An antibody approaching this site on a bacterial adhesin faced a mixed chemical problem. Charged side chains, a few hydrophobic groups and exposed backbone were spread over helices, strands and loops, and any polar group the antibody covered would need a partner to replace the water it lost. All structures and changes in binding described here were computed predictions, with nothing measured in the lab.

The target sequence was: MTEGWEHVLSRHFNPEVNASQFTIGQAELRTLPQSAEVVSTPVTRTLESAQGIRYVREVDIGHPIGIDKFSGQPTSIMTVLTDKFGNLITTTPGFIK

The starting antibody Fv was: VH: QVQLQESGPGLVAPSQSLSITCTVSGFSGTLNGMNWVRQPPGKGLEWLGMIIYGDTVSYNSALKSRLSISKDNSKSQVFLKMNSLHTDDTARYYCAREDEDGLDYWGQGTTLTVSS VL: DIVLTQSPASLSASVGETVTITCRASGNIYDSLAWYQQKQGKSPQLLVYSASTLEDGVPSRFSGSGSGTQYSLKINSLQPEDFGSYYCQHGYTKRLTFGGGTKLEIK

The predicted pose of the binder on its target:
Amino acid sequence: MTEGWEHVLSRHFNPEVNASQFTIGQAELRTLPQSAEVVSTPVTRTLESAQGIRYVREVDIGHPIGIDKFSGQPTSIMTVLTDKFGNLITTTPGFIK
Amino acid sequence: QVQLQESGPGLVAPSQSLSITCTVSGFSGTLNGMNWVRQPPGKGLEWLGMIIYGDTVSYNSALKSRLSISKDNSKSQVFLKMNSLHTDDTARYYCAREDEDGLDYWGQGTTLTVSS
Amino acid sequence: DIVLTQSPASLSASVGETVTITCRASGNIYDSLAWYQQKQGKSPQLLVYSASTLEDGVPSRFSGSGSGTQYSLKINSLQPEDFGSYYCQHGYTKRLTFGGGTKLEIK
């Protein structure tokens, strides 16, 4: 399982990949999962995985942070998935299912 | 509830063209992420193409010269056209919606038989 | 294009057994791997997406794992309703591909 920052950089900073793409730089992005905006956002739901429960936060960053692959439009929404210890699993522009 | 339904001609002669329509209900957004997949009798699944966004479509590389995928958002319909049909194109044709890393909704499929 | 090599092509097992199906990708797909079940005469149904995330409503006896180029679907405590065909599919590039399929027969 490729998790955390390797997963994010390989999928969401590569326009040839079939995924939403961040439009902010990597340095800015690395500050966001631990920011007050993200950590204060309640978990909206959980997802079941072979490696454990994933905790979903959907956060409005307040400015465009990426392009949603389905709409092709800018979004200010960032989805952050963590494990039960708060470790980053992944983050993506926009909402997920 | 999202529902997908394919409709097509059933039987077509070789060298003719196929047109299949996928009608989407229970969904009011764009038709981005809609896919076509086929399955010959007794065989596996073969991806044909996907609407990425707007009018941009990605196609199966081996079939690209014969395929056209388009949509009509006002009718909630996605279209598959395939030219120069062979008997090898006999299959069940599905439309399916992509979400995240999976195709989470599938139509029941429609059977195309290509025969003289 | 990324090729998915699925094995075994067919498998027989008894109710209550645990089985594992594998899917090998010709290049890194960064967990963009889905698993489907297809019962005879029916449309495929999504079981697992993003390599290891279980689709809502799918029994927890199904689990996906793997990373990079090597992925697996495991079915614990096999039930009669689990027989059918299973397919892996990657969505990493904008050209999706399926594995060749695994036919699971219950003894």

Antibody residues carry the prefix H: or L: for the heavy or light chain and are numbered sequentially along each chain. Target residues have no prefix. Each design was built on the running best, initially the starting Fv, and compared with it.

The first design combined L:Y92->R and L:L96->Y in CDR-L3, and it scored far below the running best. L:Y92 had hydrogen-bonded to the S10 backbone, packed against V17 and paired backbone to backbone with N18, while L:L96 only grazed N18. The variant could not be placed reliably on the target, so neither its contacts nor the share of each substitution could be read.

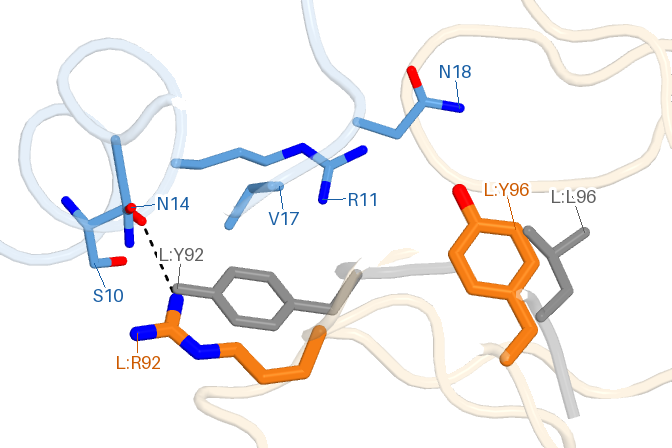
L:Y92->R and L:L96->Y near S10, R11, V17 and N18, with old side chains gray, new ones orange and target residues blue. Here and below, any dashes link polar atoms that lie close in one sampled model; a bond that most other predictions lack is treated as absent in the text.

H:N32->Y in CDR-H1 together with H:E98->Q in CDR-H3 was strongly disfavored by the calculation. H:N32 had rested on F70 and hydrogen-bonded to its backbone, and H:E98 had formed a hydrogen bond with N18 and a salt bridge with K69. No dependable pose emerged. Glutamine cannot form that salt bridge and tyrosine is much larger than asparagine, so either might have been responsible.

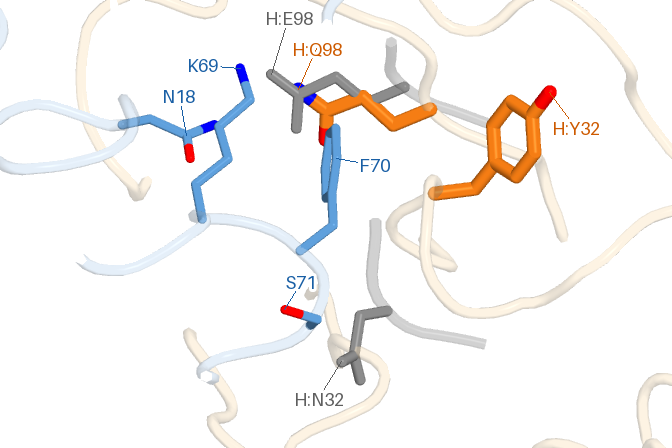
H:N32->Y and H:E98->Q beside N18, K69, F70 and S71.

With L:D31->L alone, in CDR-L1, the modelled interface deteriorated sharply. The aspartate had lain against M1 and hydrogen-bonded to the T2 backbone, whereas the variant had no well-defined binding mode. Leucine has a similar branched shape but no polar atoms, which suggested that the carboxylate was what suited the target's N-terminus.

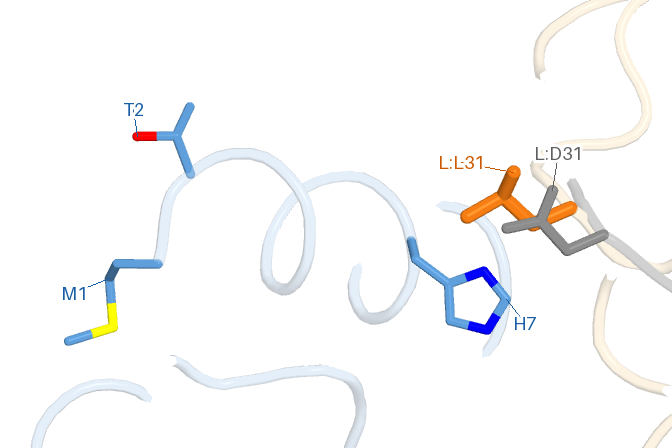
L:D31->L beside M1, T2 and H7.

Pairing H:G33->L in CDR-H1 with L:D31->H also gave a score far below the running best. The glycine had only brushed F70, and the histidine replaced the carboxylate that bonded to T2. The pose was too uncertain to interpret. Since losing L:D31 had already been costly by itself, this design said little about H:G33.

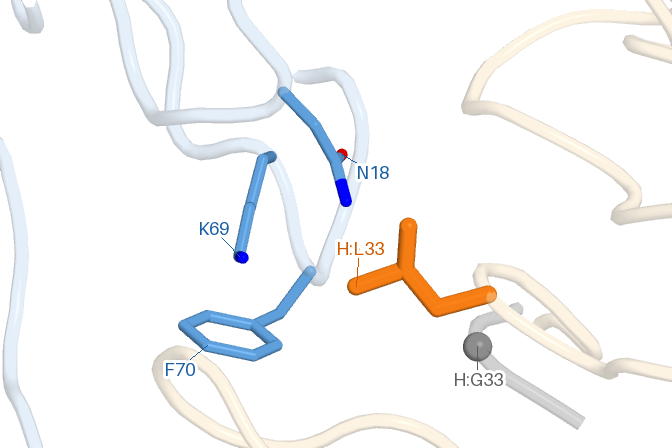
H:G33->L near N18, K69 and F70.

L:Y92->A was disfavored by the calculation. Alanine kept the backbone pairing with N18 but lost the hydrogen bond to S10 and the packing on V17, and the neighboring L:G91 lost its backbone bond to N18. The long tyrosine side chain therefore seemed to help hold CDR-L3 against the target.

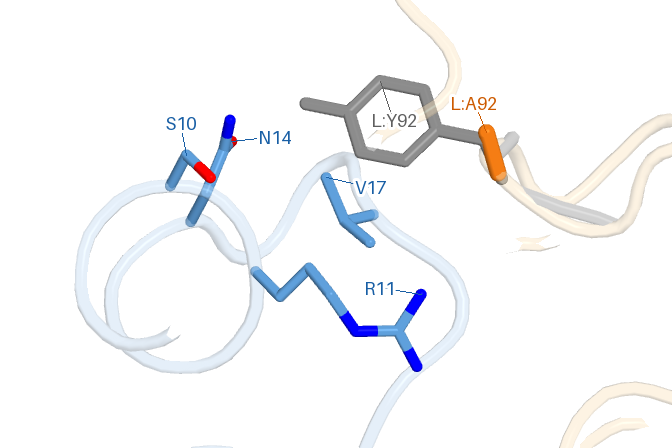
L:Y92->A near S10, R11, N14 and V17.

The design carrying L:D31->K and L:G91->L scored below the running best. The lysine exchanged the M1 and T2 contacts for a salt bridge with E3, and L:Y30 gained a backbone hydrogen bond to H7. In CDR-L3, the leucine made no lasting contact where glycine had bonded to N18. The new bonds apparently did not make up for the combined losses.

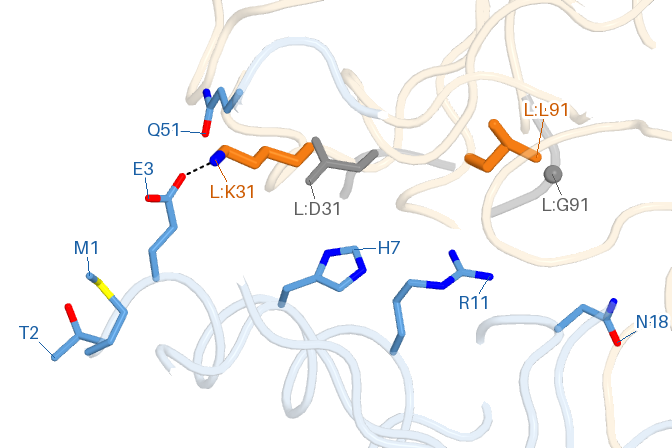
L:D31->K and L:G91->L with M1, T2, E3, H7 and N18.

When L:G91->R was combined with L:L96->Y, the modelled interface deteriorated severely, and no trustworthy pose remained. Both substitutions added bulk near N18, which the glycine had bonded and the leucine had grazed, so crowding was a plausible cause. L:L96->Y had now appeared in two large drops, though never alone.

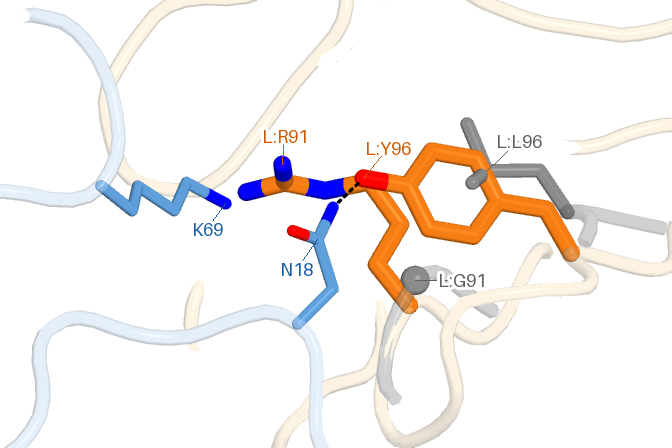
L:G91->R and L:L96->Y near N18 and K69.

L:T53->I in CDR-L2 scored above the running best. Threonine had made only glancing contact with L47, E48 and S49, whereas isoleucine packed against L47, and L:D31 gained packing on H7. Isoleucine keeps threonine's beta-branching but replaces its hydroxyl with hydrocarbon, probably a better match for a leucine on the target's strand. The substitution was carried forward in the new running best.

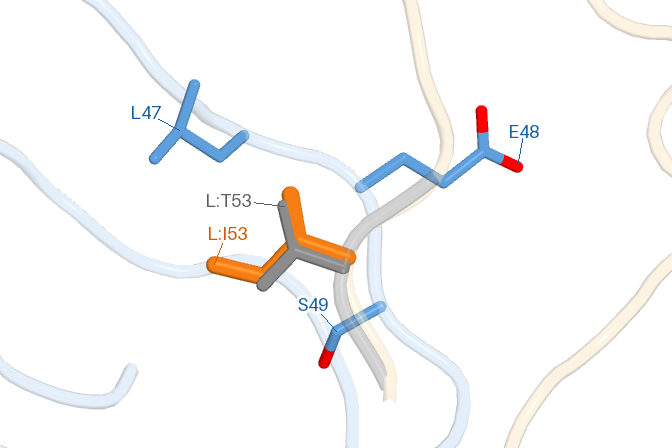
L:T53->I beside L47, E48 and S49.

L:S32->A in CDR-L1 left the score about level. The serine's hydrogen bond to R11 gave way to a faint contact. That bond seemed dispensable, perhaps because R11 also had a salt-bridge partner in H:D101. Serine was retained.

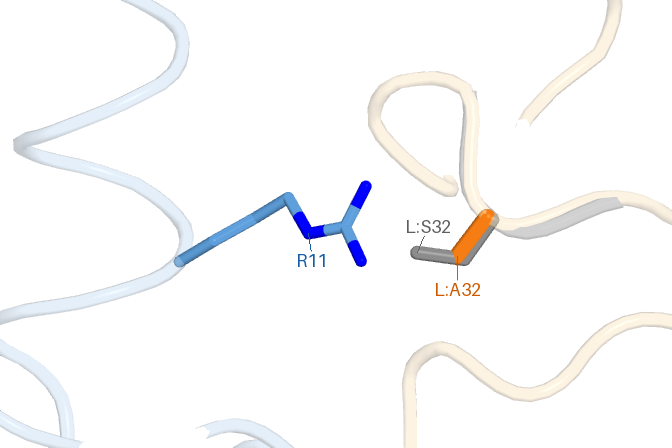
L:S32->A beside R11.

The modelled interface improved with H:M34->V in CDR-H1 and L:S52->D in CDR-L2. Neither residue at H:34 touched the target consistently. At L:52, aspartate kept serine's backbone pairing with A50 and gave up a hydrogen bond to Q51, but it added a salt bridge with R54, packing on M1, and side-chain and backbone hydrogen bonds to S49. Elsewhere, L:D31 gained a hydrogen bond to H7 and L:S67 lost one to the M1 backbone. A carboxylate beside an arginine and a hydroxyl was the likelier source of the gain, although an indirect effect of the valine could not be excluded. Both substitutions entered the running best.

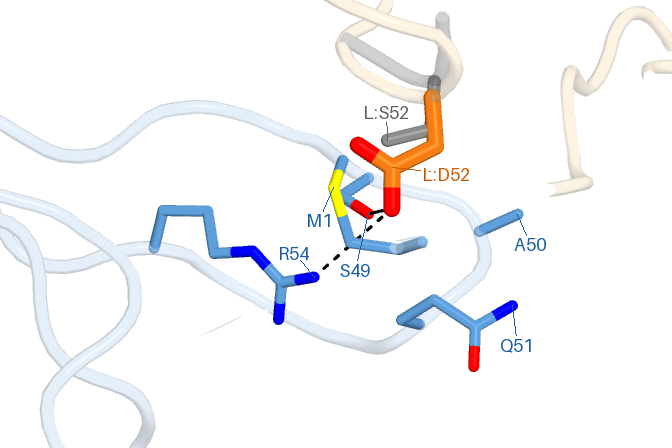
L:S52->D among M1, S49, A50, Q51 and R54.

H:N32->P with L:I53->N was heavily disfavored by the calculation. Proline lost both contacts with F70, although H:Y53 picked up packing on S71. Asparagine left L47 and merely brushed E48, while L:D52 lost a hydrogen bond to S49 and L:L54 lost its backbone pairing and packing with E48. This loosening of CDR-L2 fitted a preference for a hydrophobic residue at L:53, but the proline may also have contributed.

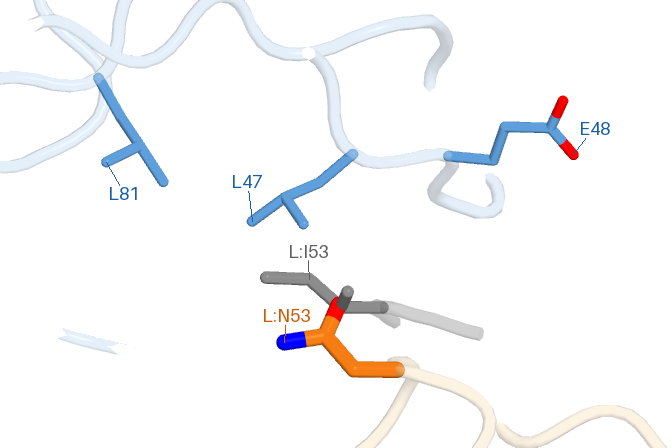
L:I53->N near L47, E48 and L81.

L:S32->A, now tried on the updated running best, again scored about the same and was not kept. The hydrogen bond to R11 once more faded to a light touch, and L:D52 lost its backbone pairing with A50. In two backgrounds, then, the serine hydroxyl appeared to add little.

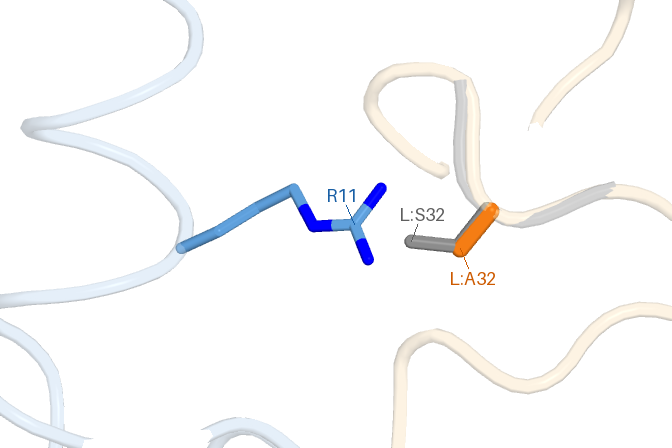
L:S32->A next to R11.

The calculation neither favored nor disfavored L:G91->S, and glycine stayed. Serine preserved the backbone hydrogen bond to N18. Set beside the leucine and arginine designs, this suggested room for a small side chain, though the larger ones had only been tried with other substitutions.

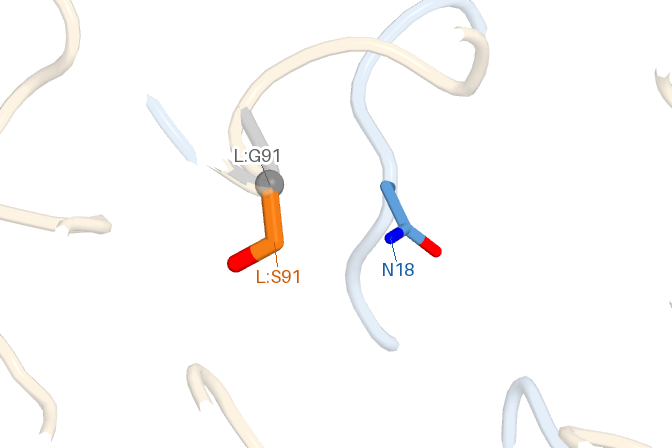
L:G91->S beside N18.

H:L31->D in CDR-H1 left the modelled interface about as good as before and was not adopted. Leucine had made no persistent contact, and aspartate only skimmed F70. H:N32 lost both its contacts with F70, while in CDR-H2, H:I52 came to pack on F70 and H:Y53 on S71. The heavy chain seemed able to meet this target loop in more than one way.

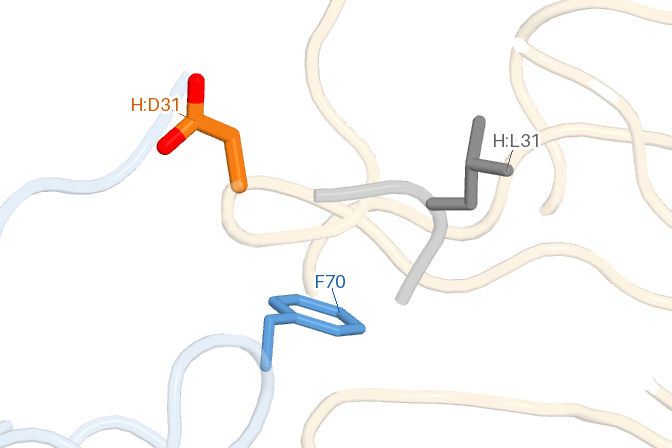
H:L31->D near F70, with the old binder laid onto the new pose.

Combining H:L31->D with H:G33->R also scored level with the running best, and neither was kept. The aspartate again skimmed F70. Unlike glycine, the arginine packed on F70 and hydrogen-bonded to N18 and the K69 backbone, but it brought its positive charge close to that of K69. H:N32 again let go of F70, and H:Y53 packed on F70 and S71. Repulsion may have offset the new bonds.

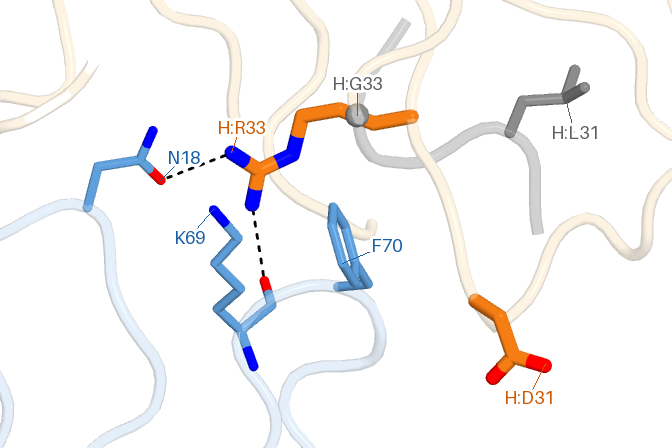
H:G33->R and H:L31->D near N18, K69 and F70.

With H:Y53->L and L:Y92->R, the modelled interface deteriorated. The leucine packed on K69 where tyrosine had packed on G72. The arginine reproduced the contacts of L:Y92 with S10, V17 and N18, yet L:Y30 lost its packing on R11 and L:D31 lost its hold on H7. A positive charge near R11 might have unsettled CDR-L1, but the two substitutions were not separated.

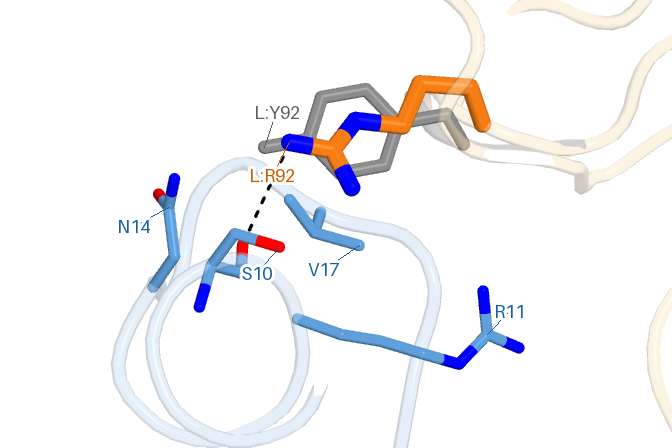
L:Y92->R near S10, R11, N14 and V17.

A design with H:T30->S in CDR-H1 and L:D31->N scored below the running best. Serine lost threonine's slight contact with F70, and H:Y53 gained packing on S71. Asparagine only grazed H7, giving up the aspartate's packing on M1, T2 and H7 and its hydrogen bonds to the latter two. That so similar a side chain lost so many contacts pointed to a role for the negative charge, although H:T30->S could have shared in the drop.

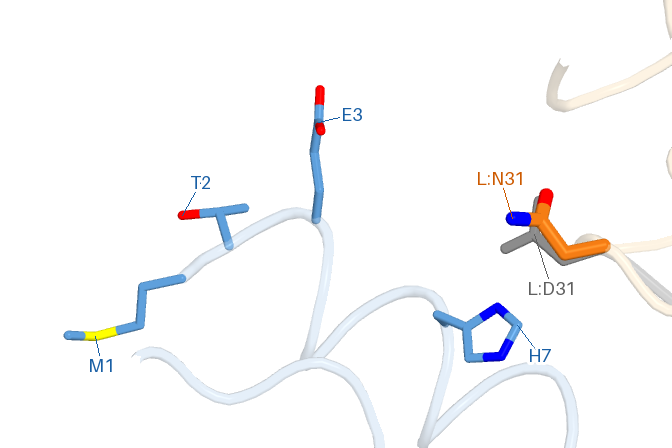
L:D31->N beside M1, T2, E3 and H7.

H:V57->T in CDR-H2 made no appreciable difference to the score and was not carried forward. Neither side chain engaged the target, so a swap of methyl for hydroxyl had little to act on.

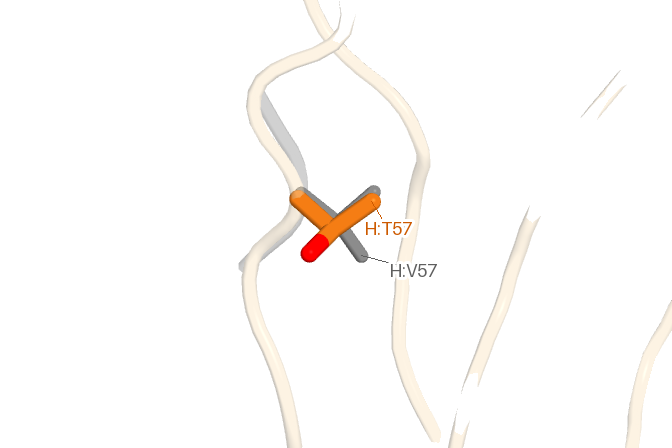
H:V57->T, with no target residue close enough to be drawn.

The best design overall carried L:T53->I, L:S52->D and H:M34->V. It scored far above the starting Fv, and its interface was predicted with confidence.

Its sequence was: VH: QVQLQESGPGLVAPSQSLSITCTVSGFSGTLNGVNWVRQPPGKGLEWLGMIIYGDTVSYNSALKSRLSISKDNSKSQVFLKMNSLHTDDTARYYCAREDEDGLDYWGQGTTLTVSS VL: DIVLTQSPASLSASVGETVTITCRASGNIYDSLAWYQQKQGKSPQLLVYSADILEDGVPSRFSGSGSGTQYSLKINSLQPEDFGSYYCQHGYTKRLTFGGGTKLEIK

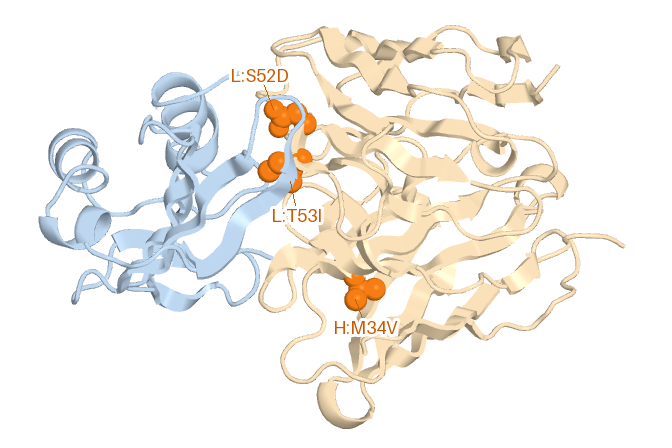
The whole final complex, with the target pale blue, the binder pale orange and side chains that differ from the start as orange spheres.

The predictions favored a binder that met the target's strand and the adjoining loop with CDR-L2, using a hydrophobic side chain at L:53 against L47, an aspartate at L:52 toward S49 and R54, and backbone pairing with E48 and A50. They also favored aspartate at L:31 for M1, T2 and H7, tyrosine at L:92 for S10 and V17, and glycine or serine at L:91 beside N18. Acidic residues faced the target's positive charges, with H:D101 at R11, H:E98 at K69, and H:D104 and L:E55 at K97, although none of these pairs was tested alone.

The calculation was tolerant at L:32 and H:57, and it accepted some rearrangement around F70. The changes it argued against most directly were replacing the L:31 carboxylate and trimming away the L:92 side chain. On the weaker evidence of paired substitutions, it also disfavored bulk at L:91 or L:96, arginine at L:92, a polar residue at L:53, tyrosine or proline at H:32, and loss of the charge at H:98.